Editing a minibinder against a bacterial DUF2779 domain-containing protein

The target is a bacterial DUF2779 domain-containing protein.

Target sequence: MPIDYSLTDKQWNQVEGVQENKERFDPESIKEFFESWEFPLYFFDFETVQPSVPIYDGSRPYEQLPFQYSLHILLEPDGEVEHHEFLADPSAGDPRPALVTQMLADLGTEGSIVTYFMSFETGRISELANAFPGYSRALLALNERVVDLIVPFQNHWCYKPEMNGSASIKSVLPAMTDLSYDDLEIQEGKTASETWLALAEDRYSGDAKAQMEALKNYCEMDTWAMVVLYRTLKDQVL

Starting binder sequence: QLRINFTDEELERYVEEARKAFEEEYGNLGDEDFYHVATDAFRKFIDDNFPYLSEEDKEEFLVQLMEYWLRIRQ

This is the structural model for those sequences.
């Protein structure tokens, strides 16, 4: 890649990291980023299914349909963290109405909603707002509160060679912490999606109860990972 | 409505263009993470490059991209 004076800060950080294969740490940028966040912090993550043939009224082929979320709430700096979750009963039909109702209650109206790669969550929330017009204003208001924990890693404000140029949480988490997904029965979102869909289509022949627990453990890890990453970065810059 | 019938060669090119455009805006993703956003990436690509298509035709285009991409992942 040629050096170009017109590169953005993000492009410069990526070029420099690759060319020199060095650690990068910009504590002032990270600190300013976190100072823009407002408590309570709601660490939030969806799991979705994406059926090729629509299985619920009004849905379209390959539409991302949320069936689960995990939420860790940090009410104040250095406070304790509460965990909340939703996992739709696969046999109960369209998961979205119950999910929307509980999600709005759990997220309230104030504080930042912390995600990892925010376009995924904001996209799903926008789709839910379109599907459920009675909740549209409340749902779209959530998107105004969303912040993206991927940003310090995408911009290489915090970069380690062990991340191999990737800002994926699966690359960042073990480089920054002692956590990994290695001990979970379900370790990937694709597996989580297919597991729930198989249960919903009544084609799963194993221990359904054990698999529902595995789904909860995976989704919980996704939001717990964000809590741990946040605390790790916060302790280095504040 | 118009039936768009892309060859595998055309679909491969569009998938690569859509992924490249998405990753230029949001950063590089591995295949596992891209799985979760592929629909978003393809929809944005279609909207940006084929704004003149009807919504029905855009949906058919999206279906062809998704079916091609899921097939080649195996």
């Amino acid at each position: 890649m040629p050096i170009d004076y017109s590169l953005t800060d993000k492009q410069w950080n990526q070029v420099e990291g690759v060319q020199e294969n060095k650690e990068r740490f910009d504590p002032e940028s990270i600190k300013e980023f976190f100072e823009s966040w407002e408590f309570p912090l709601y660490f939030f993550d969806f799991e979705t299914v994406q059926p090729s043939v629509p299985i619920y009224d009004g849905s379209r082929p390959y539409e991302q349909l949320p069936f689960q979320y995990s939420l860790h709430i940090l009410l104040e700096p250095d406070g304790e963290v509460e965990h909340h979750e939703f996992l739709a009963d696969p046999s109960a039909g369209d998961p979205r109405p119950a999910l929307v109702t509980q999600m709005l209650a759990d997220l309230g109206t104030e504080g930042s909603i912390v995600t990892y790669f925010m376009s995924f969550e904001t996209g799903r929330i926008s789709e839910l707002a379109n599907a459920f017009p009675g909740y549209s204003r409340a749902l779209l208001a959530l998107n105004e509160r969303v912040v993206d924990l991927i940003v310090p890693f995408q911009n290489h404000w915090c970069y380690k060679p062990e991340m191999n140029g990737s800002a994926s949480i699966k690359s960042v988490l073990p480089a920054m912490t002692d956590l990994s997904y290695d001990d979970l029965e379900i370790q990937e979102g694709k597996t989580a999606s297919e597991t729930w869909l198989a249960l919903a289509e009544d084609r799963y022949s194993g221990d359904a109860k054990a698999q529902m627990e595995a789904l909860k453990n995976y989704c919980e890890m996704d939001t717990w990972a964000m809590v741990v990453l946040y605390r790790t970065l916060k302790d280095q810059v504040l | 409505q118009l039936r768009i019938n892309f060859t595998d060669e055309e679909l491969e090119r569009y998938v690569e263009e859509a992924r490249k455009a998405f990753e230029e805006e949001y950063g590089n993703l591995g295949d596992e993470d891209f799985y979760h956003v592929a629909t978003d990436a393809f929809r944005k690509f279609i909207d940006d490059n084929f704004p003149y298509l009807s919504e029905e035709d855009k949906e058919e285009f999206l279906v062809q991209l998704m079916e091609y991409w899921l097939r080649i992942r195996q």

All structures and binding effects described here are computed, and it would take experiments to confirm them.

Trial 1. What does His36Gly/Ala41Val/Glu67Asp do to the starting binder? His36 lies against target Phe120 and Gly189, and its backbone hydrogen-bonds to target Gln64. Glu67 rests on target Tyr62, while Ala41 has no lasting target contact.

Prediction: Computed binding is about unchanged, and the starting design remains the current lead. Gly36 keeps only the backbone bond, Asp67 hydrogen-bonds to Tyr62, and binder Arg43 loses its salt bridge to target Glu127. Gains and losses may cancel.

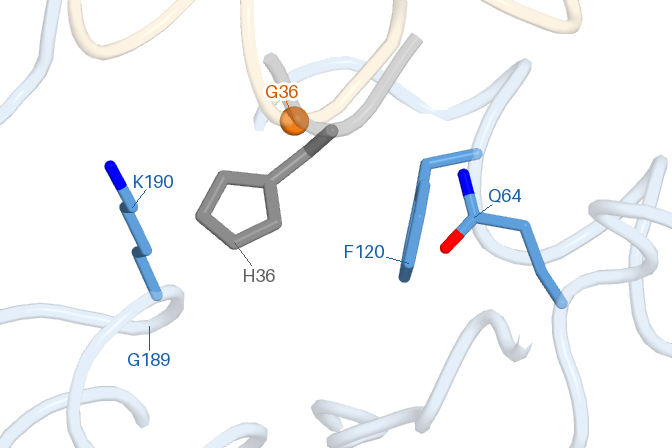
His36Gly, with the old side chain gray, the new residue orange, and target Gln64, Phe120, Gly189 and Lys190 blue. Dashes in these pictures mark polar contacts in a single prediction; the description keeps to bonds found in a majority of the models.

Trial 2. How does Glu59Gln/Glu67Lys fare? In the binder's third helix, Glu59 lies against target Arg60 and Glu67 against target Tyr62.

Prediction: Computed binding holds level, so neither edit is kept. Both contacts persist, and Gln59 adds a hydrogen bond to the backbone of target Pro61. Neither negative charge seems essential here.

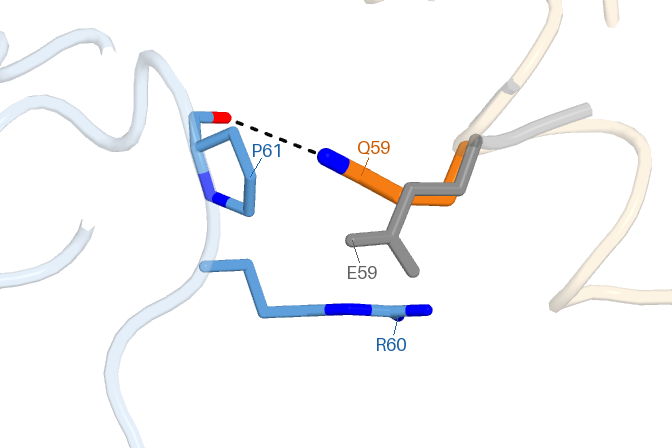
Glu59Gln beside target Arg60 and Pro61.

Trial 3. What follows from Glu25Arg/His36Tyr/Glu67Phe? Binder Glu25 grazes target Lys10, His36 meets target Gln64, Phe120 and Gly189, and Glu67 rests on target Tyr62.

Prediction: Computed binding goes down. Tyr36 adds hydrogen bonds to the target backbone at Gly189 and Lys190, but the binder shifts, Phe67 only brushes Tyr62, and Arg25 finds no partner. The larger rings may be hard to accommodate.

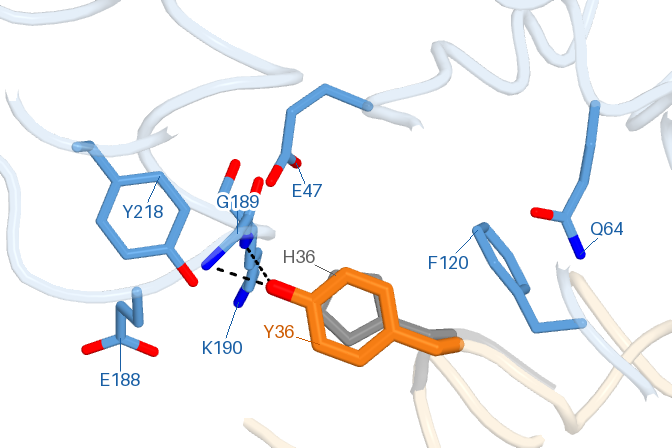
His36Tyr among target Gln64, Phe120, Gly189 and Lys190.

Trial 4. What about Glu32Lys/Asp40Glu, in the binder's second helix? Glu32 skims target Glu188. Asp40 forms a salt bridge with target Arg124, near the like charge of target Glu127.

Prediction: The result is a large predicted loss. The binder can no longer be placed reliably, so there are no new contacts to explain it.

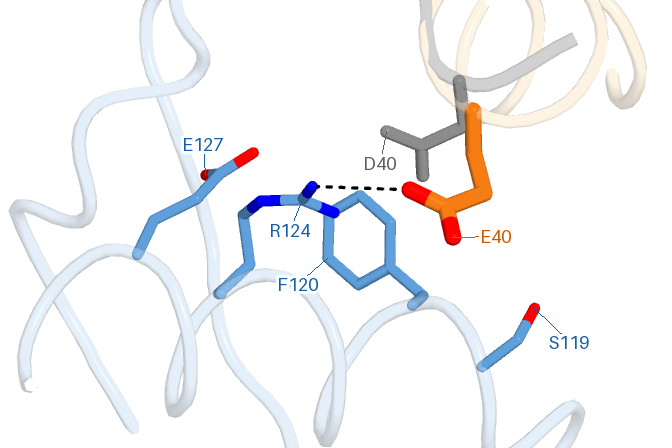
Asp40Glu with target Phe120, Arg124 and Glu127.

Trial 5. How does the binder respond to Phe22Ser/Val63Ile? Phe22, in its first helix, sits against target Phe117, and Val63 against target Pro61 and Tyr62.

Prediction: The pair is predicted to diminish binding. Ile63 keeps the valine's partners, but Ser22 loses contact, the binder moves, and its Val37 also leaves Phe117. The missing aromatic ring is the likelier cause, though it is not tested alone.

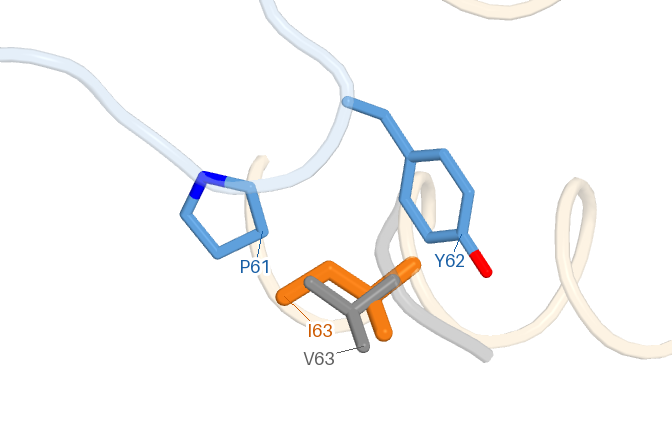
Val63Ile beside target Pro61 and Tyr62.

Trial 6. What happens with Asp40Glu/Arg73Glu? Binder Asp40 pairs with target Arg124, while Arg73 holds a positive charge near target Lys190.

Prediction: Computed binding falls. Glu40 retains the salt bridge and Glu73 hardly reaches Lys190, but binder Arg43 parts from target Glu127, and binder Glu59 from target Arg60. The longer acid at position 40 may unsettle other contacts.

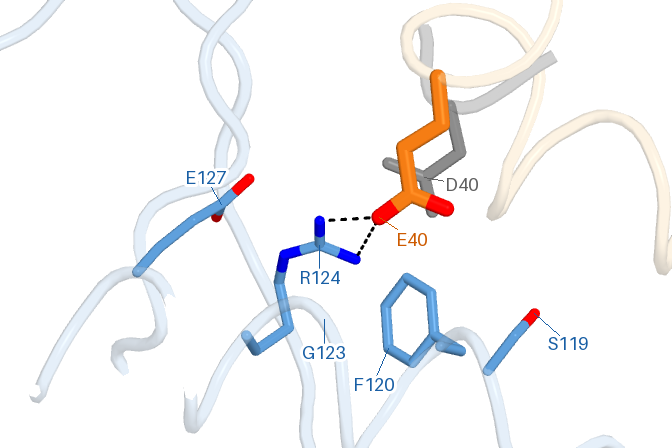
Asp40Glu near target Phe120, Gly123, Arg124 and Glu127.

Trial 7. What does Glu24Asp/Thr39Pro do? Binder Glu24 has no regular target partner, and Thr39, in the second helix, hydrogen-bonds to target Gln50.

Prediction: This is a predicted gain, and both edits enter the current lead. Pro39 nestles against target Gln50 and Gln64. Binder Tyr35 gains packing and a backbone hydrogen bond with Gln50, and binder His36 bonds to the backbone of target Lys190. Proline often disrupts helices, but here its ring plausibly improves the local fit.

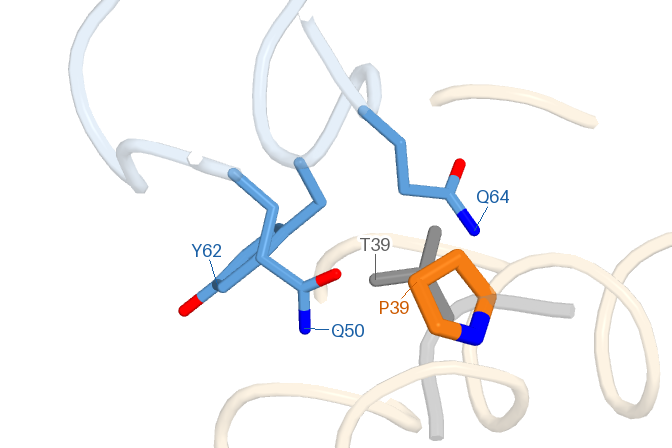
Thr39Pro with target Gln50, Tyr62 and Gln64.

Trial 8. How does His36Gly/Glu67Asp affect the current lead? Binder His36 touches target Gly189 and hydrogen-bonds to target Gln64 and Lys190, while Glu67 leans on target Tyr62.

Prediction: Computed binding goes up, and both edits are carried forward. Gly36 keeps its backbone bond to Gln64, and Asp67 adds a hydrogen bond to Tyr62. Binder Asp33 gains a salt bridge to target Lys170, and binder Val37 meets target Phe120, perhaps because glycine lets the helix settle. These edits make little difference in trial 1, which includes Ala41Val and lacks Glu24Asp/Thr39Pro, so context appears to matter.

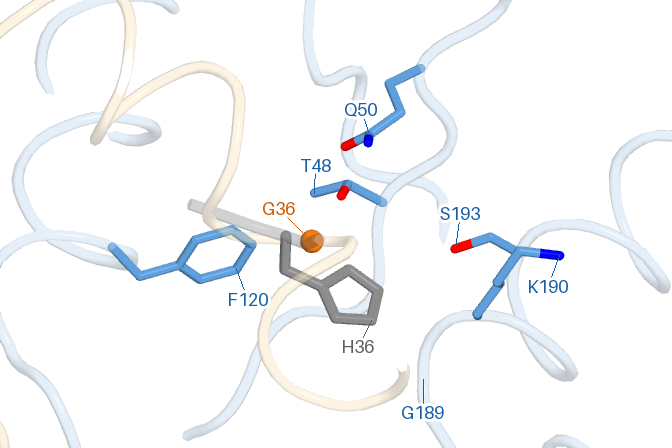
His36Gly among target Gln50, Phe120, Gly189 and Lys190.

Trial 9. What comes of Tyr35Ala/Asp40Glu? Binder Tyr35 lies against target Gln50 and Lys190, and Asp40 bonds to target Gln64 and Arg124.

Prediction: Computed binding drops steeply, and no dependable bound arrangement emerges. Lost tyrosine packing and the longer acid could each contribute.

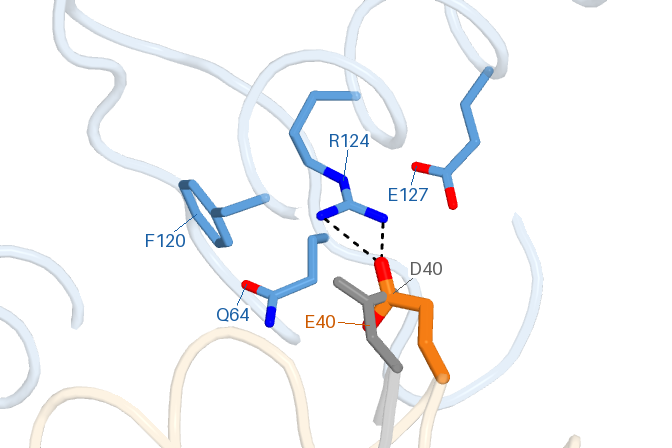
Asp40Glu with target Gln64, Phe120, Arg124 and Glu127.

Trial 10. What is the effect of Val37Ser/Met66Leu? Binder Val37 contacts target Phe120, and Met66 contacts target Tyr62.

Prediction: The edits bring a predicted loss. Leu66 stays on Tyr62, but Ser37 only grazes target Phe117. Binder Asp33 loses its salt bridge, and binder Tyr35 lets go of target Gln50. Serine may offer too little nonpolar surface for the target's aromatic rings.

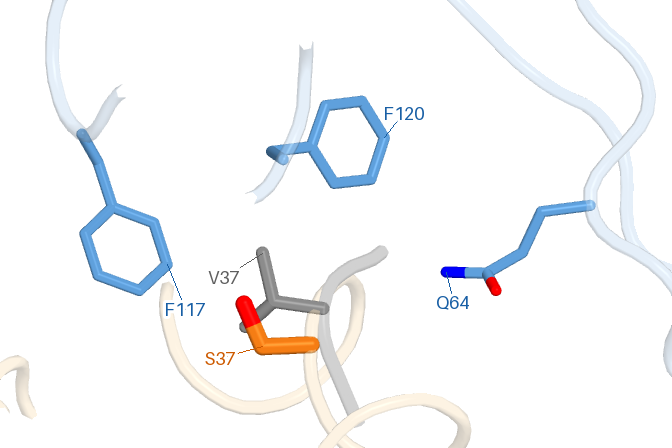
Val37Ser near target Gln64, Phe117 and Phe120.

Trial 11. How does Tyr26Leu/Asp33Gln fare? Binder Tyr26 rests on target Phe117, and Asp33 pairs with target Lys170.

Prediction: Binding is predicted to diminish. Leu26 merely brushes target Lys10 and Ile150, and Gln33 scarcely reaches target Ser168. An aromatic contact and a charge pair vanish together, and either could account for the result.

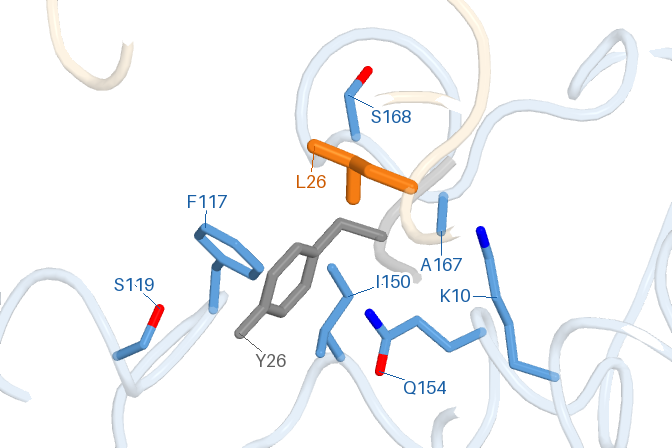
Tyr26Leu among target Lys10, Phe117, Ile150 and Ser168.

Trial 12. What does Asn28Ile/Asp67Lys/Arg73Lys change? The backbone of binder loop residue Asn28 hydrogen-bonds to target Ser166. Asp67 bonds to target Tyr62, and Arg73 lies against target Lys190.

Prediction: Computed binding declines. The binder repositions, with the Ile28 backbone bonding to target Gln14, Lys67 just skimming Tyr62, and Lys73 out of contact. Binder Asp33 also loses its salt bridge. Lys67 is tolerated in trial 2, but here it replaces a hydrogen-bonding residue, which may cost more.

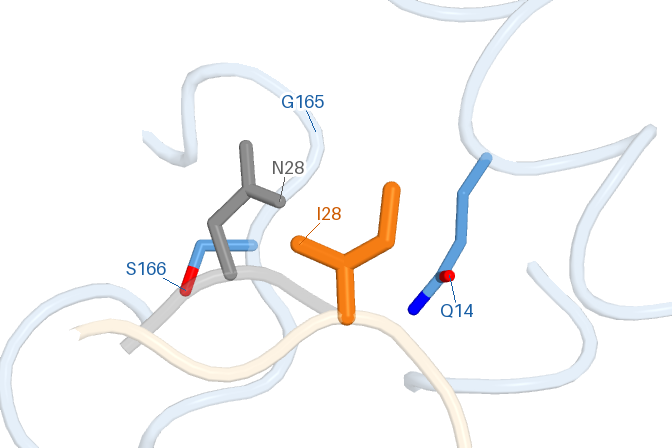
Asn28Ile beside target Gln14, Gly165 and Ser166.

Trial 13. What about Val63Trp/Arg73Trp, in the binder's third helix? Val63 touches target Pro61 and Tyr62, and Arg73 touches target Lys190.

Prediction: A predicted loss follows. The tryptophans keep those partners without finding others, and binder Asp67 loses its hydrogen bond to Tyr62. Their bulk may disturb how this helix sits.

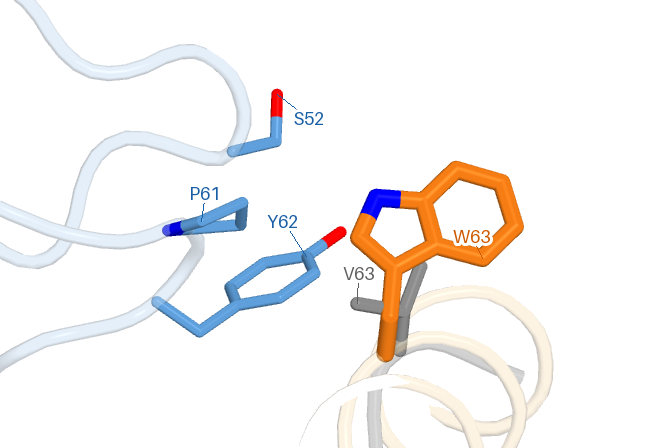
Val63Trp with target Ser52, Pro61 and Tyr62.

Trial 14. What results from Leu29Ala/Val37Glu/Arg73Thr? Binder loop residue Leu29 contacts target Phe117 and Ser168, Val37 contacts target Phe120, and Arg73 adjoins the similarly charged target Lys190.

Prediction: The combination is predicted to boost binding and becomes the current lead. Glu37 lies along both Phe117 and Phe120, presumably using its methylene groups, while Ala29 and Thr73 leave the interface. Binder Tyr26 now meets target Ile150 and makes backbone-to-backbone hydrogen bonds with target Ala167 and Ser168. A smaller loop residue may allow that approach, and reduced repulsion from Lys190 may help, but the edits' contributions cannot be separated.

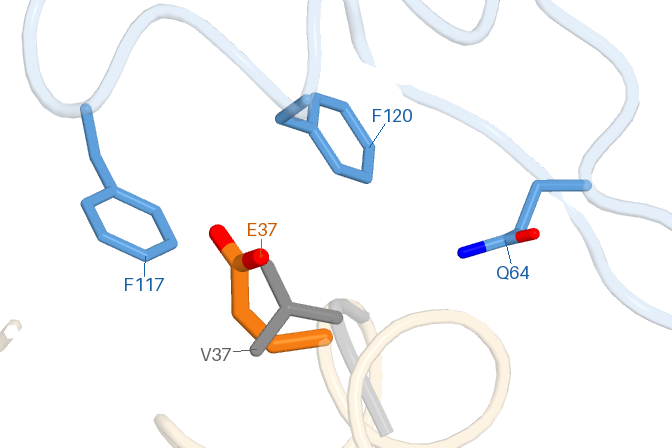
Val37Glu near target Gln64, Phe117 and Phe120.

Trial 15. How does Asp8Glu/Asp33Ala affect the current lead? Binder Asp8 has no stable target contact, while Asp33 forms the salt bridge with target Lys170.

Prediction: Computed binding goes down sharply. Ala33 lands on target Phe117 as the binder shifts, and binder Tyr26 loses its contacts with target Ile150 and Ala167. The salt bridge may hold this region in register.

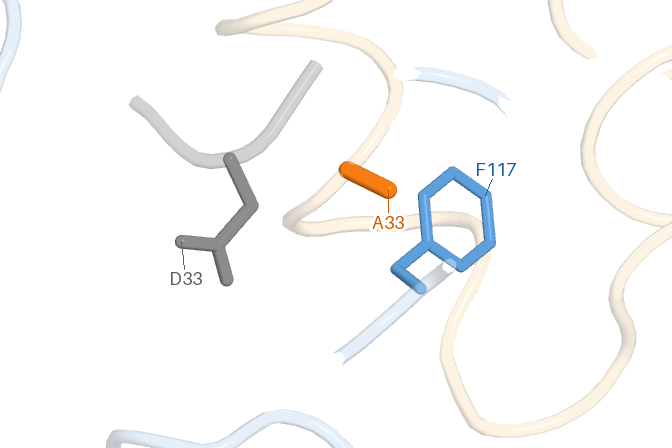
Asp33Ala beside target Phe117, with the old binder overlaid on the new pose.

Trial 16. What does Glu23Leu/Asp33Ala do? Binder Glu23, in the first helix, lacks a target partner, and Asp33 pairs with target Lys170.

Prediction: The predicted loss is again large. Ala33 meets target Phe117, and in the displaced binder Asn28 hydrogen-bonds to target Gln154 and His156. These bonds apparently cannot replace the salt bridge and the lost contacts of binder Tyr26.

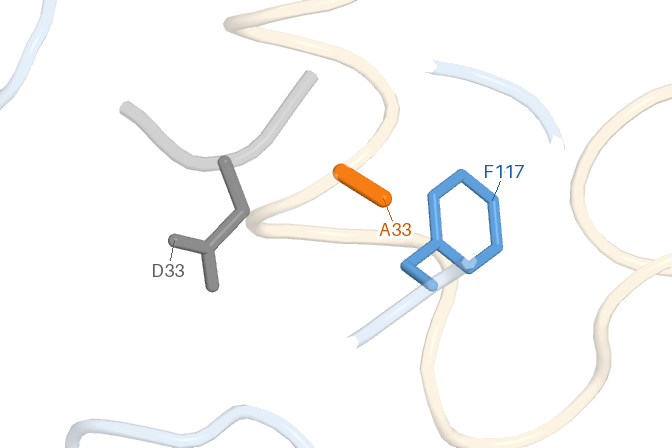
Asp33Ala and target Phe117, with the old binder superimposed on the new pose.

Trial 17. What happens with Leu11Lys/Asp33Ala? Binder Leu11 makes no lasting target contact, and Asp33 engages target Lys170.

Prediction: Binding is predicted to diminish greatly. The binder moves, placing Ala33 on target Phe117 and pulling Tyr26 off target Ile150 and Ala167. Similar results with three different companion edits strongly suggest that Asp33Ala is responsible.

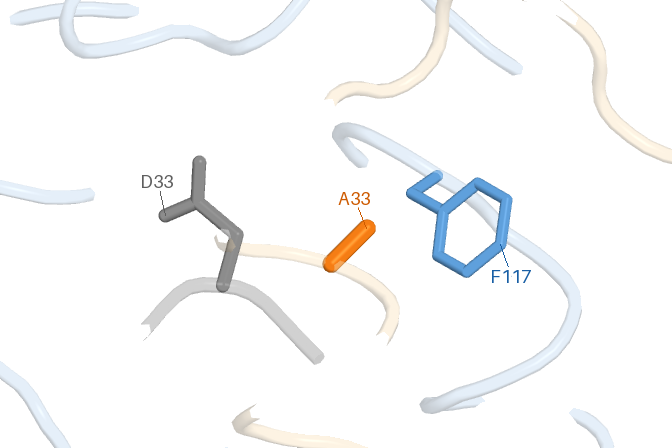
Asp33Ala near target Phe117, with the old binder laid onto the new pose.

Trial 18. How does Asp40Glu/Asp47Ala/Glu56Asp fare? Binder Asp40 bonds to target Gln64 and Arg124, while Asp47 and Glu56 have no consistent target partners.

Prediction: Computed binding falls a long way. Glu40 keeps the salt bridge but loses the Gln64 hydrogen bond, the binder shifts, and its Tyr26 loses the backbone bonds to target Ala167 and Ser168. Asp40Glu is never tried alone, but every trial containing it gives a predicted loss, suggesting that length matters as well as charge.

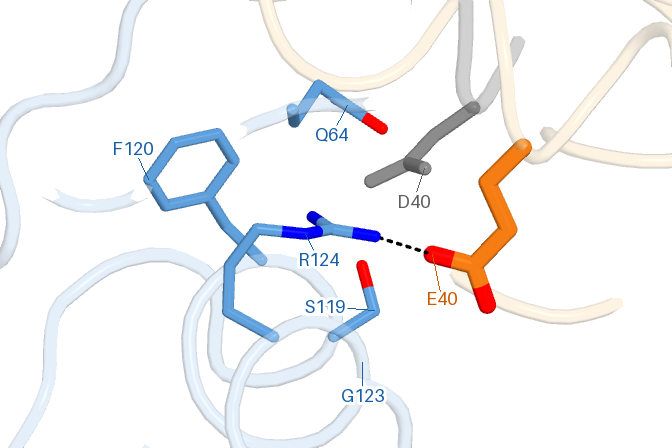
Asp40Glu among target Gln64, Ser119, Phe120 and Arg124.

The best design overall comes from trial 14. It carries Glu24Asp/Leu29Ala/His36Gly/Val37Glu/Thr39Pro/Glu67Asp/Arg73Thr, with a large predicted gain over the start and a confidently modelled interface.

Final binder sequence: QLRINFTDEELERYVEEARKAFEDEYGNAGDEDFYGEAPDAFRKFIDDNFPYLSEEDKEEFLVQLMDYWLRITQ

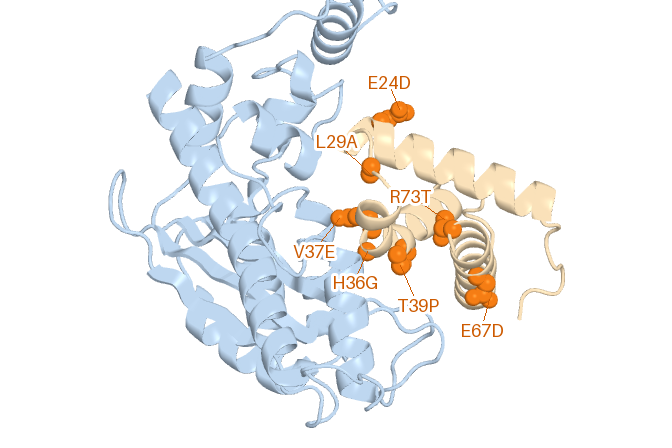
The whole final complex, with the target pale blue, the binder pale orange, and side chains that differ from the start as orange spheres.

What does this target want from a binder? In the binder's second helix, the predictions favor aspartate at 33 for target Lys170, and at 40 for target Arg124 and Gln64. Between them they favor Tyr35 and Pro39 against target Gln50, glycine at 36 in that setting, and enough side-chain carbon at 37 to rest on target Phe117 and Phe120.

On the flanks, they favor aromatic binder residues at 22 and 26 against target Phe117, with the backbone at 26 bonding to target Ala167 and Ser168. Target Tyr62 is served by nonpolar side chains at binder positions 63, 66 and 70 and a short hydrogen-bond acceptor at 67. Small, uncharged residues fit at binder positions 29 and 73.

The predictions argue against removing the binder's charge at 33, lengthening the acid at 40, stripping the rings from 22, 26 or 35, placing serine at 37, or putting tryptophans at 63 and 73. Because the edits come in groups, each single-position preference remains an inference.